The starting design was a helical minibinder of 88 residues, directed at a putative DctP subunit of a TRAP dicarboxylate transporter from Pseudomonadota.

Target sequence: MKFGKMKATLLGGALAALTAGAAIAEAEIKLVFGVAGQPTWGFGKLLTEVIEPNLEKYSDGRIDLEVHQRGALCSEAACMEQLGLGQIDMTTVSAGNMGAFGKTFDILNLPYLFKGQQEAETIMRGWLSDELAKQAAGEMGIHVLATVSSGGFRNVVNTEREVRVPSDLKGLKIRVTKSPTEFNLVQGWGAVPIPYAWASLYEGLQSGVVQGMYLQDVFVSAAKFYEVTKFVTRVESSYSGRPVMMSKQRYDALPDWAKEAVDKVAADIAREALNYDLAWQKDAIAAMQDKVSVYVPTEAELAEWSKGAVEAWVAVKGTYDPALARRILEEQGLSELIGLLEEAGAL

Starting binder sequence: MSERLRSVLDSFEDQVDVYRMQLALGRRNGGAFPPEIIDLLEEAIEQLEAILERVEDDPDARERAEELKEEAEDLYEEHRELAEELAQ

The two are predicted to dock like this:
């Protein structure tokens, strides 16, 4: 929230010397982009191949974008805090980790809000992107460049058995994040949800403290969970979005030429991000396909997973705008799910 | 505190945080919550008690485990009270 850079604390003759030397060809503006993810992941490649070079190109080298990856500056939650304090200028954080900073992106965590990746991307690049960006500016004090995919849909992964329908999860201890939505989803499917730290997850799977997890396929490969798990069920329940953002205060303070460069990069992100994310997903699947069993539910089986997800919507009522959620579902023709949600009181 | 022990306590903190959020949501939404939380809190308390017996020589780990156990006990009682109110 605070747009805080180190202030000049001295007065007097030093200012006169600086004005005399002002013809130097260095960048006029330095922006710091901090991100927790790896440079080899989809967004990491987008950041180094598109965002950084294009921001410098569109500003004719007048903006220097300093990029820090691998969590060198911050984890996702810490990146949001540093953005608010002005310690970094730009970041990207998954919608699932935005909730402590405002409600704007909570709607993206709802299971089966999107029926497929194409529908999710069409809506997220369309009116929903504009709506969330407007709300985030007012509620959270951030300027959103784009909201992009974060490894696609979350799935169910386990160490014990092939899972085809929710009843096959019965009694399995499934790791969830600190999200009440994930907790209630996994519980509503009939499993035993266990909130459990990411850093402990590999060992927890290996020891049997947890018997599975709810997460995107890319991480089965990227974190090598295929060494300690055997079964993936592609329930495709929540589409993982991630806003790319700067402090609104920092953006508003930019001169018009710098805002224009940032806006051009925002358009590049919206255009290119899905290609990078799909390539990462494809590489992750290829890396693990001989190491785990992947089950793709039938349409009839997916209807059972979707019906079982209604409890999660009810449990987190008050965290999302029902009119916004209804509009998203209606644009996709999801009338059966709308009916179930209305009957349960979630819409 | 060892890295392994820190990670175990981090997991209990995550559990406690989720159960606290669930209690708040349940109170706002007419008292509904997953009844399994009561059993999960009971199990967490037992596991934290077992940790406390093993960490006598680590004051920081002991203090953290004690705080988590106290919070889990409070959440256990609050969830049971809410469940009793719903059953009326």
């Amino acid at each position: 929230m605070k747009f805080g850079k180190m202030k000049a604390t001295l007065l007097g003759g030093a200012l006169a010397a600086l004005t005399a030397g002002a013809a130097i060809a260095e960048a006029e503006i330095k922006l710091v982009f901090g991100v927790a993810g790896q440079p080899t992941w989809g967004f990491g490649k987008l950041l180094t191949e598109v965002i950084e070079p294009n921001l410098e190109k569109y500003s004719d080298g007048r903006i220097d974008l300093e990029v820090h990856q691998r969590g060198a500056l911050c984890s996702e939650a810490a990146c949001m805090e540093q953005l608010g304090l002005g310690q970094i200028d730009m970041t990207t954080v998954s919608a699932g980790n935005m909730g402590a900073f405002g409600k704007t992106f909570d709607i993206l965590n709802l299971p089966y809000l999107f029926k497929g990746q194409q529908e999710a991307e069409t809506i997220m690049r369309g009116w929903l992107s504009d709506e969330l960006a407007k709300q985030a500016a007012g509620e959270m004090g951030i300027h959103v460049l784009a909201t992009v995919s974060s490894g696609g849909f979350r799935n169910v992964v386990n160490t014990e058995r092939e899972v085809r329908v929710p009843s096959d999860l019965k009694g399995l201890k499934i790791r969830v994040t600190k999200s009440p939505t994930e907790f209630n989803l996994v519980q509503g499917w009939g499993a035993v949800p266990i909130p459990y730290a990411w850093a402990s997850l590999y060992e927890g799977l290996q020891s049997g403290v947890v018997q599975g997890m709810y997460l995107q396929d890319v991480f089965v490969s990227a974190a090598k969970f295929y060494e300690v798990t055997k079964f993936v069920t592609r329930v495709e329940s929540s589409y993982s979005g991630r806003p790319v953002m700067m402090s609104k205060q920092r953006y508003d303070a930019l001169p018009d030429w710098a805002k224009e460069a940032v806006d051009k990069v925002a358009a590049d992100i919206a255009r290119e991000a899905l290609n990078y994310d799909l390539a990462w997903q494809k590489d992750a699947i290829a890396a693990m396909q001989d190491k785990v069993s992947v089950y793709v539910p039938t349409e009839a089986e997916l209807a059972e997973w979707s019906k079982g997800a209604v409890e999660a919507w009810v449990a987190v009522k008050g965290t999302y705008d029902p009119a916004l959620a209804r509009r998203i579902l209606e644009e996709q023709g999801l009338s059966e799910l709308i009916g179930l949600l209305e009957e349960a009181g979630a819409l | 505190m060892s890295e392994r022990l820190r990670s175990v306590l981090d997991s209990f903190e995550d559990q406690v945080d989720v159960y606290r959020m669930q209690l708040a949501l349940g109170r706002r939404n007419g008292g509904a919550f997953p009844p399994e939380i009561i059993d999960l809190l009971e199990e967490a308390i037992e596991q934290l008690e077992a940790i406390l017996e093993r960490v006598e020589d680590d004051p920081d780990a002991r203090e953290r485990a004690e705080e988590l156990k106290e919070e889990a006990e409070d959440l256990y009682e609050e969830h049971r009270e809410l469940a009793e109110e719903l059953a009326q």

Every structure and binding outcome described here was computed, not measured.

The binder's first helix made most of the contacts. Its Arg4 formed a salt bridge with target Glu203, Ser7 hydrogen-bonded to target Ser200, and Ser11 lay against target Tyr196 while bonding to the backbone of Ala197. Further along, binder Asp14 and Asp17 met target Lys178, and binder Met21 and Leu25 rested on target Pro180. The target's Phe183 was surrounded by Val18 and Tyr19 of the first helix, Pro34 of the following loop, and Ile37 and Leu40 of the second helix. This design served as the first running best.

## Round 1: positions 17 and 34

The binder received leucine in place of Asp17 and aspartate in place of Pro34, and was predicted to bind worse. Leucine still touched target Lys178 but could not form a salt bridge with it. In the loop, aspartate kept proline's contact with target Gln187 but lost that with Phe183. Either loss could have mattered, and neither substitution was kept.

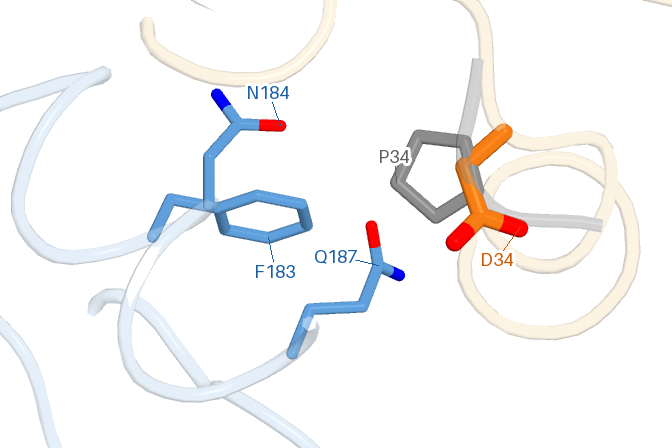
Aspartate (orange) in place of binder Pro34 (gray), with target Phe183, Asn184 and Gln187 (blue). The close-ups each come from a single predicted structure, whose polar contacts are dashed; the discussion ignores those that don't recur across predictions.

## Round 2: positions 11 and 37

Leucine in place of Ser11, with tyrosine in place of Ile37, gave a large predicted loss. The variant could not be placed reliably on the target. Leucine lacked serine's hydroxyl, and tyrosine needed more room than isoleucine beside target Phe183, so either might have disturbed the fit.

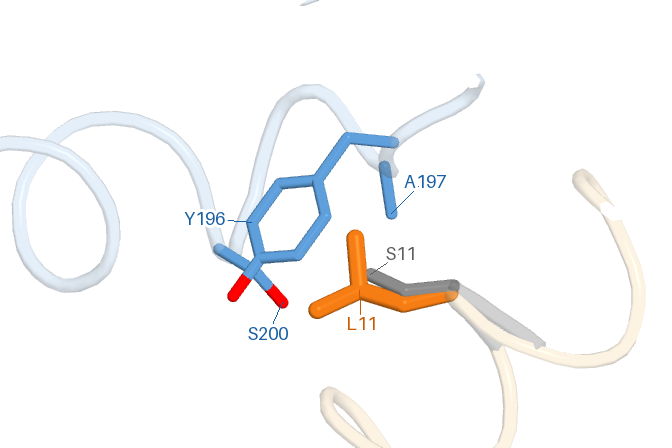
Leucine in place of binder Ser11, overlaid on the earlier pose near target Tyr196, Ala197 and Ser200.

## Round 3: position 25

Tyrosine in place of Leu25 was predicted to destabilize the complex severely, and no dependable binding arrangement emerged. Leucine had made a nonpolar contact with target Pro180 from near the end of the first helix. A rigid ring tipped with a hydroxyl may have been hard to accommodate there.

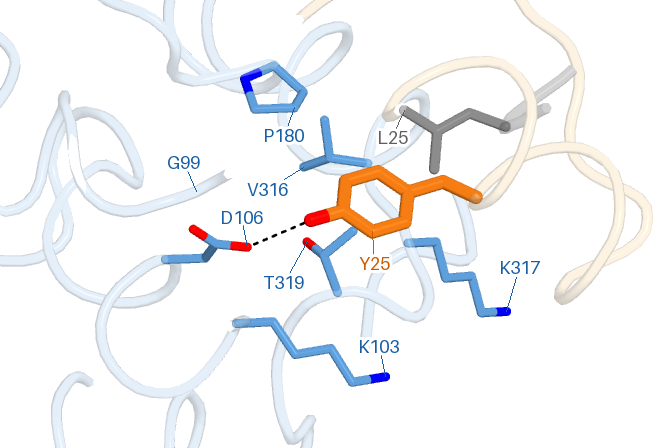
Tyrosine in place of binder Leu25, with target residues including Pro180, Val316, Lys317 and Thr319.

## Round 4: position 14

With tyrosine in place of Asp14, the binder was predicted to bind worse. The new residue retained aspartate's contacts with target Lys178 and Pro195, reached Thr177, Tyr196 and Ala197, and hydrogen-bonded to the Lys178 backbone. However, binder Arg4 lost its salt bridge, and Ser7 and Ser11 lost their hydrogen bonds. The ring apparently gained local contact at the price of unseating the start of the helix.

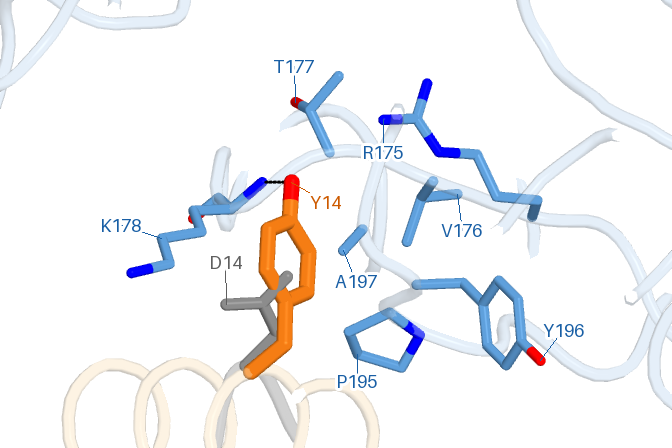
Tyrosine in place of binder Asp14, with target residues including Thr177, Lys178, Pro195, Tyr196 and Ala197.

## Round 5: position 37

A large predicted loss followed from arginine in place of Ile37. Isoleucine had offered a compact hydrocarbon surface to target Phe183, and a long, charged side chain probably suited that spot poorly. The variant's position on the target was too uncertain to confirm this.

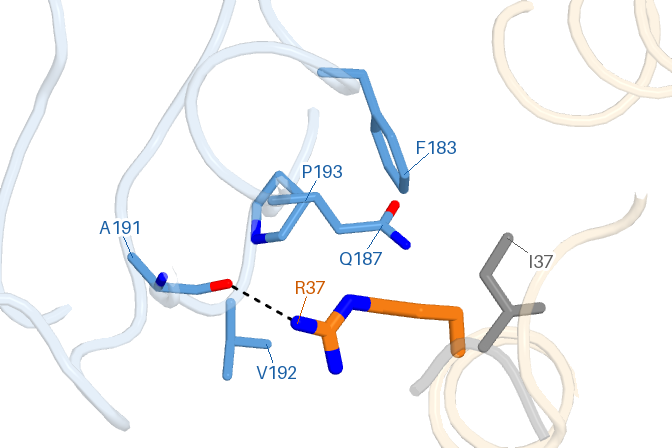
Arginine in place of binder Ile37, with target residues including Phe183, Gln187 and Pro193.

## Round 6: position 8

Glutamate in place of Val8 was predicted to stabilize the complex, and the variant became the running best. Both side chains only grazed target Ser200, so the contacts did not explain the gain. Glutamate generally suits an exposed helical position better than valine, which may have helped.

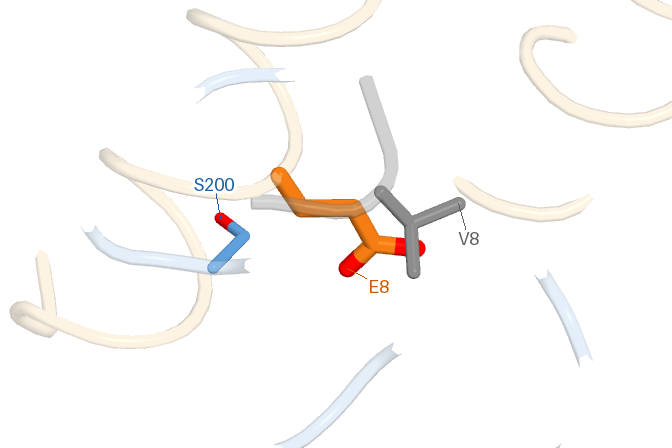
Glutamate in place of binder Val8, beside target Ser200.

## Round 7: positions 14, 17, 21 and 22

This round put glutamate in place of each of Asp14, Asp17 and Met21, and methionine in place of Gln22. The result was a predicted loss. In the running best, both aspartates formed salt bridges with target Lys178, but after lengthening only residue 17 did so. Glu21 brought a charge against target Pro180, and Met22 touched that proline while giving up glutamine's hydrogen bond to target Asn184. Binder Ser11 also lost its bond to target Ala197. No single substitution could be blamed, and all were discarded.

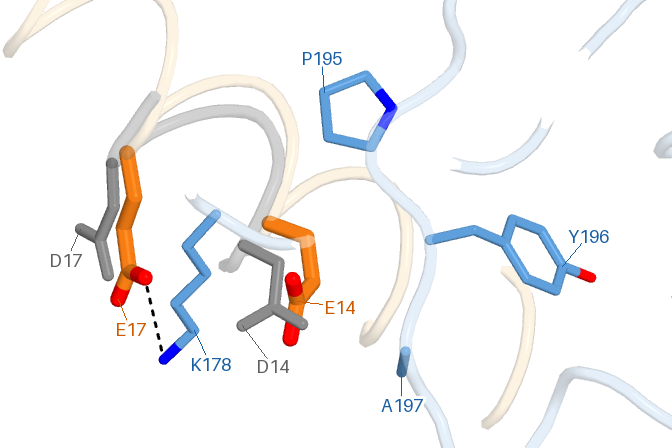
Glutamates in place of binder Asp14 and Asp17, with target Lys178, Pro195, Tyr196 and Ala197.

## Round 8: position 7

Aspartate in place of Ser7 left predicted binding about the same, and the running best stood. The backbone hydrogen bond to target Ser200 survived, while the residue leaned on target Ala199 instead of Ser200. This suggested that serine's own side chain was dispensable.

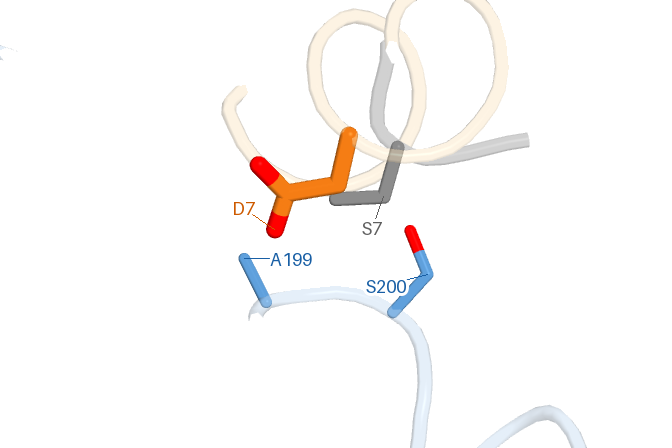
Aspartate in place of binder Ser7, with target Ala199 and Ser200.

## Round 9: position 17

The binder was predicted to bind worse with glutamine in place of Asp17. The salt bridge to target Lys178 gave way to a hydrogen bond from the neutral amide. As leucine in round 1 had also removed this charge, the lysine seemed to favor an acidic partner.

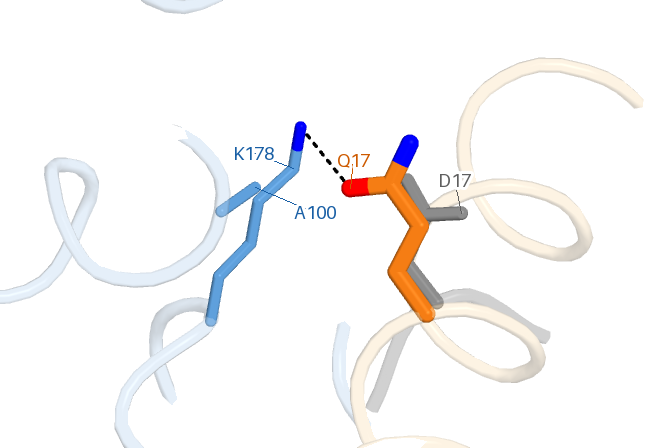
Glutamine in place of binder Asp17, with target Ala100 and Lys178.

## Round 10: position 43

Leucine in place of Glu43 was predicted to destabilize the complex. Neither residue held a steady target contact in this comparison, leaving no direct explanation. In the starting design, however, this second-helix glutamate had paired with target Lys173, so an intermittent attraction may have been lost.

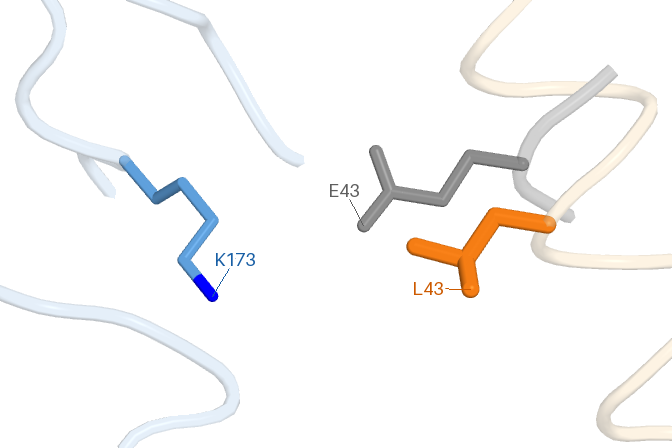
Leucine in place of binder Glu43, near target Lys173.

## Round 11: position 7

Glycine in place of Ser7 brought a predicted gain and was carried forward. Serine had rested against target Ser200 and bonded to it through the backbone, whereas glycine only brushed it. The contacts did not account for the gain, and glycine usually weakens a helix, but removing the side chain may have eased a close approach.

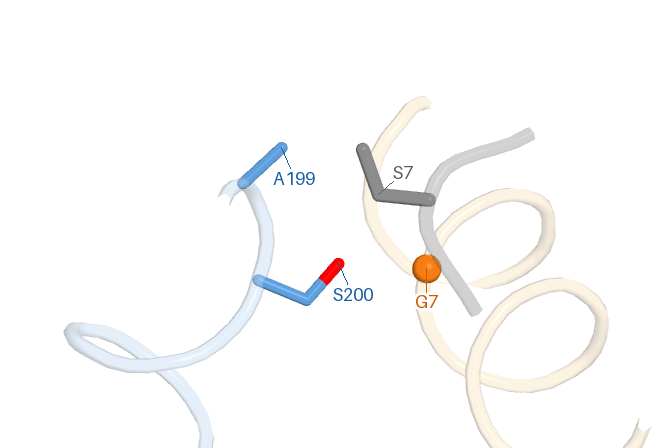
Glycine in place of binder Ser7, with target Ala199 and Ser200.

## Round 12: positions 4, 11, 14 and 34

The next variant had histidine in place of Arg4, phenylalanine in place of Ser11, glutamine in place of Asp14 and threonine in place of Pro34. It was predicted to bind far worse. Phe11 lay against target Ile194 and Tyr196 but lacked the hydrogen bond to Ala197, and Gln14 remained beside target Lys178 without a complementary charge. His4 and Thr34 made no steady target contact, although neighboring Phe33 now reached target Asn184 and Gln187. The loss could not be divided among the substitutions, but it echoed earlier losses involving positions 11 and 14.

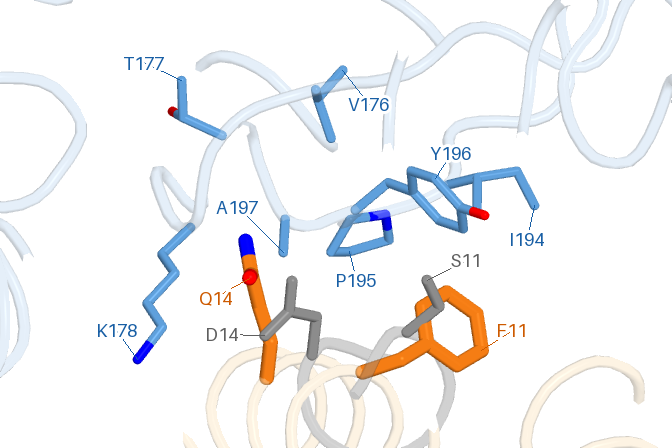
Glutamine in place of binder Asp14 and phenylalanine in place of Ser11, with target residues including Lys178, Ile194, Tyr196 and Ala197.

## Round 13: positions 34 and 62

With lysine in place of Pro34 and tyrosine in place of Arg62, the binder was predicted to bind better, and both were kept. Lysine preserved proline's contact with target Gln187, while position 62, in the third helix, had no steady target contact before or after. Elsewhere, binder Glu43 regained its salt bridge with target Lys173, and binder Asn29 lost a hydrogen bond to the backbone of target Lys317. A small shift in seating may have helped, but neither substitution was tested alone.

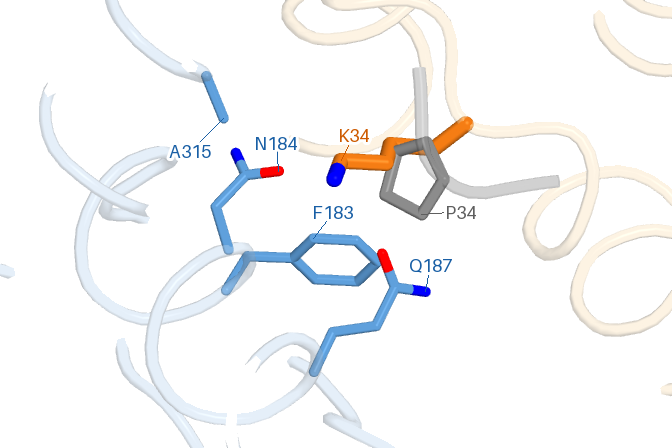
Lysine in place of binder Pro34, with target Phe183, Asn184, Gln187 and Ala315.

## Round 14: position 25

Phenylalanine in place of Leu25 produced a predicted loss. Leucine by then lay against target Thr319, whereas the ring settled on target Pro180. Together with round 3, this suggested that aromatic shape fitted poorly here even without a hydroxyl.

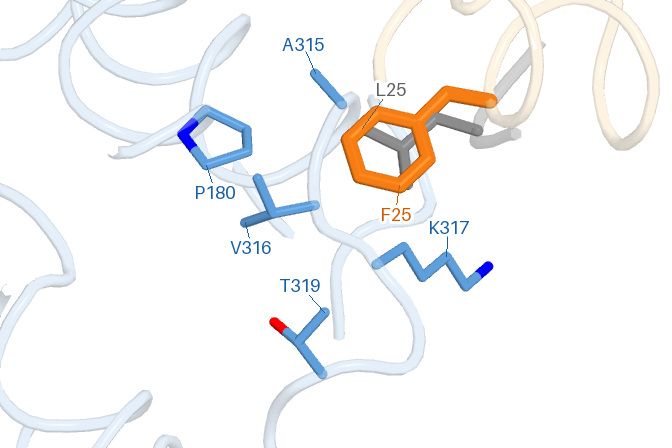
Phenylalanine in place of binder Leu25, with target residues including Pro180, Val316 and Thr319.

## Round 15: positions 28, 37, 56 and 60

This round combined aspartate in place of Arg28, valine in place of Ile37, proline in place of Glu56 and glutamate in place of Asp60. The set was predicted to stabilize the complex and became the running best. Arg28 had sat near target Lys103, so replacing it plausibly relieved repulsion between positive charges, although aspartate made no steady contact of its own. Valine maintained the nonpolar contact with target Phe183. Loop position 56 and third-helix position 60 lay outside the interface. The credit belonged to the set as a whole.

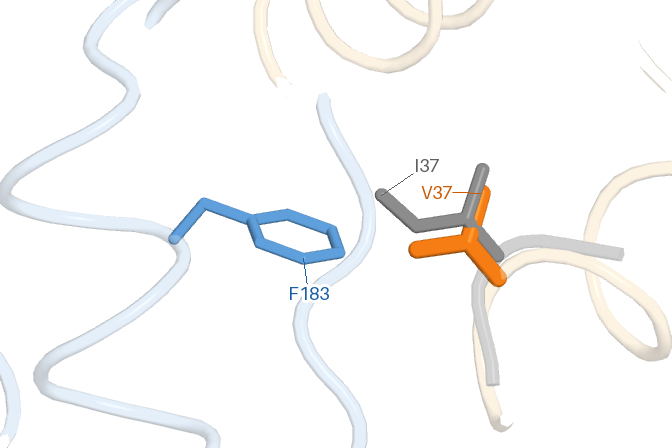
Valine in place of binder Ile37, against target Phe183.

## Round 16: position 11

With tyrosine in place of Ser11, the predicted loss was large, and no reliable pose was found. Like leucine and phenylalanine before it, tyrosine was much bulkier than serine. Its hydroxyl, at the far end of a ring, was evidently no substitute for a small residue that could nestle against target Tyr196 and bond to the Ala197 backbone.

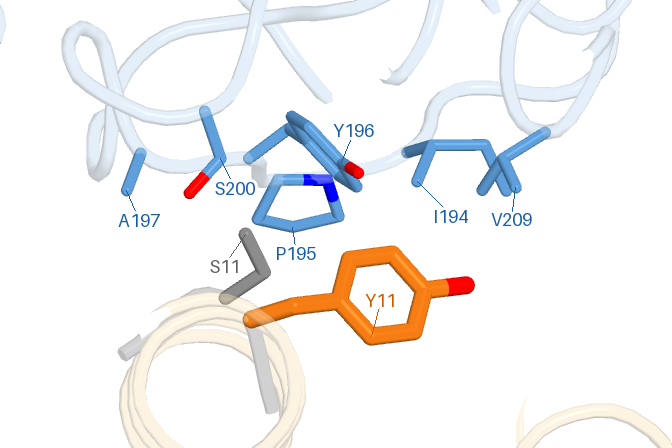
Tyrosine in place of binder Ser11, with target residues including Ile194, Tyr196, Ala197 and Ser200.

## What the predictions favored

The best design overall came from round 15 and was predicted to bind far better than the start. It carried Gly7, Glu8, Asp28, Lys34, Val37, Pro56, Glu60 and Tyr62. In its confidently modelled interface, binder Lys34 formed a salt bridge with target Glu311, and Leu25 rested on target Val316.

Final binder sequence: MSERLRGELDSFEDQVDVYRMQLALGRDNGGAFKPEVIDLLEEAIEQLEAILERVPDDPEAYERAEELKEEAEDLYEEHRELAEELAQ

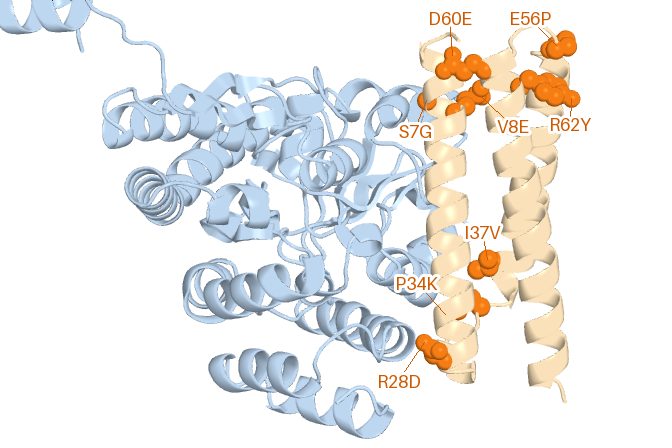
The final complex, with the target pale blue, the binder pale orange and the side chains that differ from the start as orange spheres.

The predictions favored a first helix lying close to the target, with glycine at binder position 7 opposite target Ser200, glutamate at 8, and a small hydrogen-bonding serine at 11 beside target Tyr196 and Ala197. They favored short acidic side chains at 14 and 17 for target Lys178, leucine at 25, and retention of glutamate at 43. Target Phe183 was covered by binder Val18, Tyr19, Gln22, Val37 and Leu40. Of these, only position 37 was varied alone, and a compact aliphatic residue seemed to suit it. Lysine at 34 and the removal of positive charge at 28 were supported only in combination with other substitutions.

The predictions disfavored bulk at 11 and 14, aromatic rings at 25, long charged or bulky residues at 37, and loss of the negative charge at 17. On this target, modelled binding appeared to depend more on preserving a close fit and complementary charges than on adding contact with larger side chains.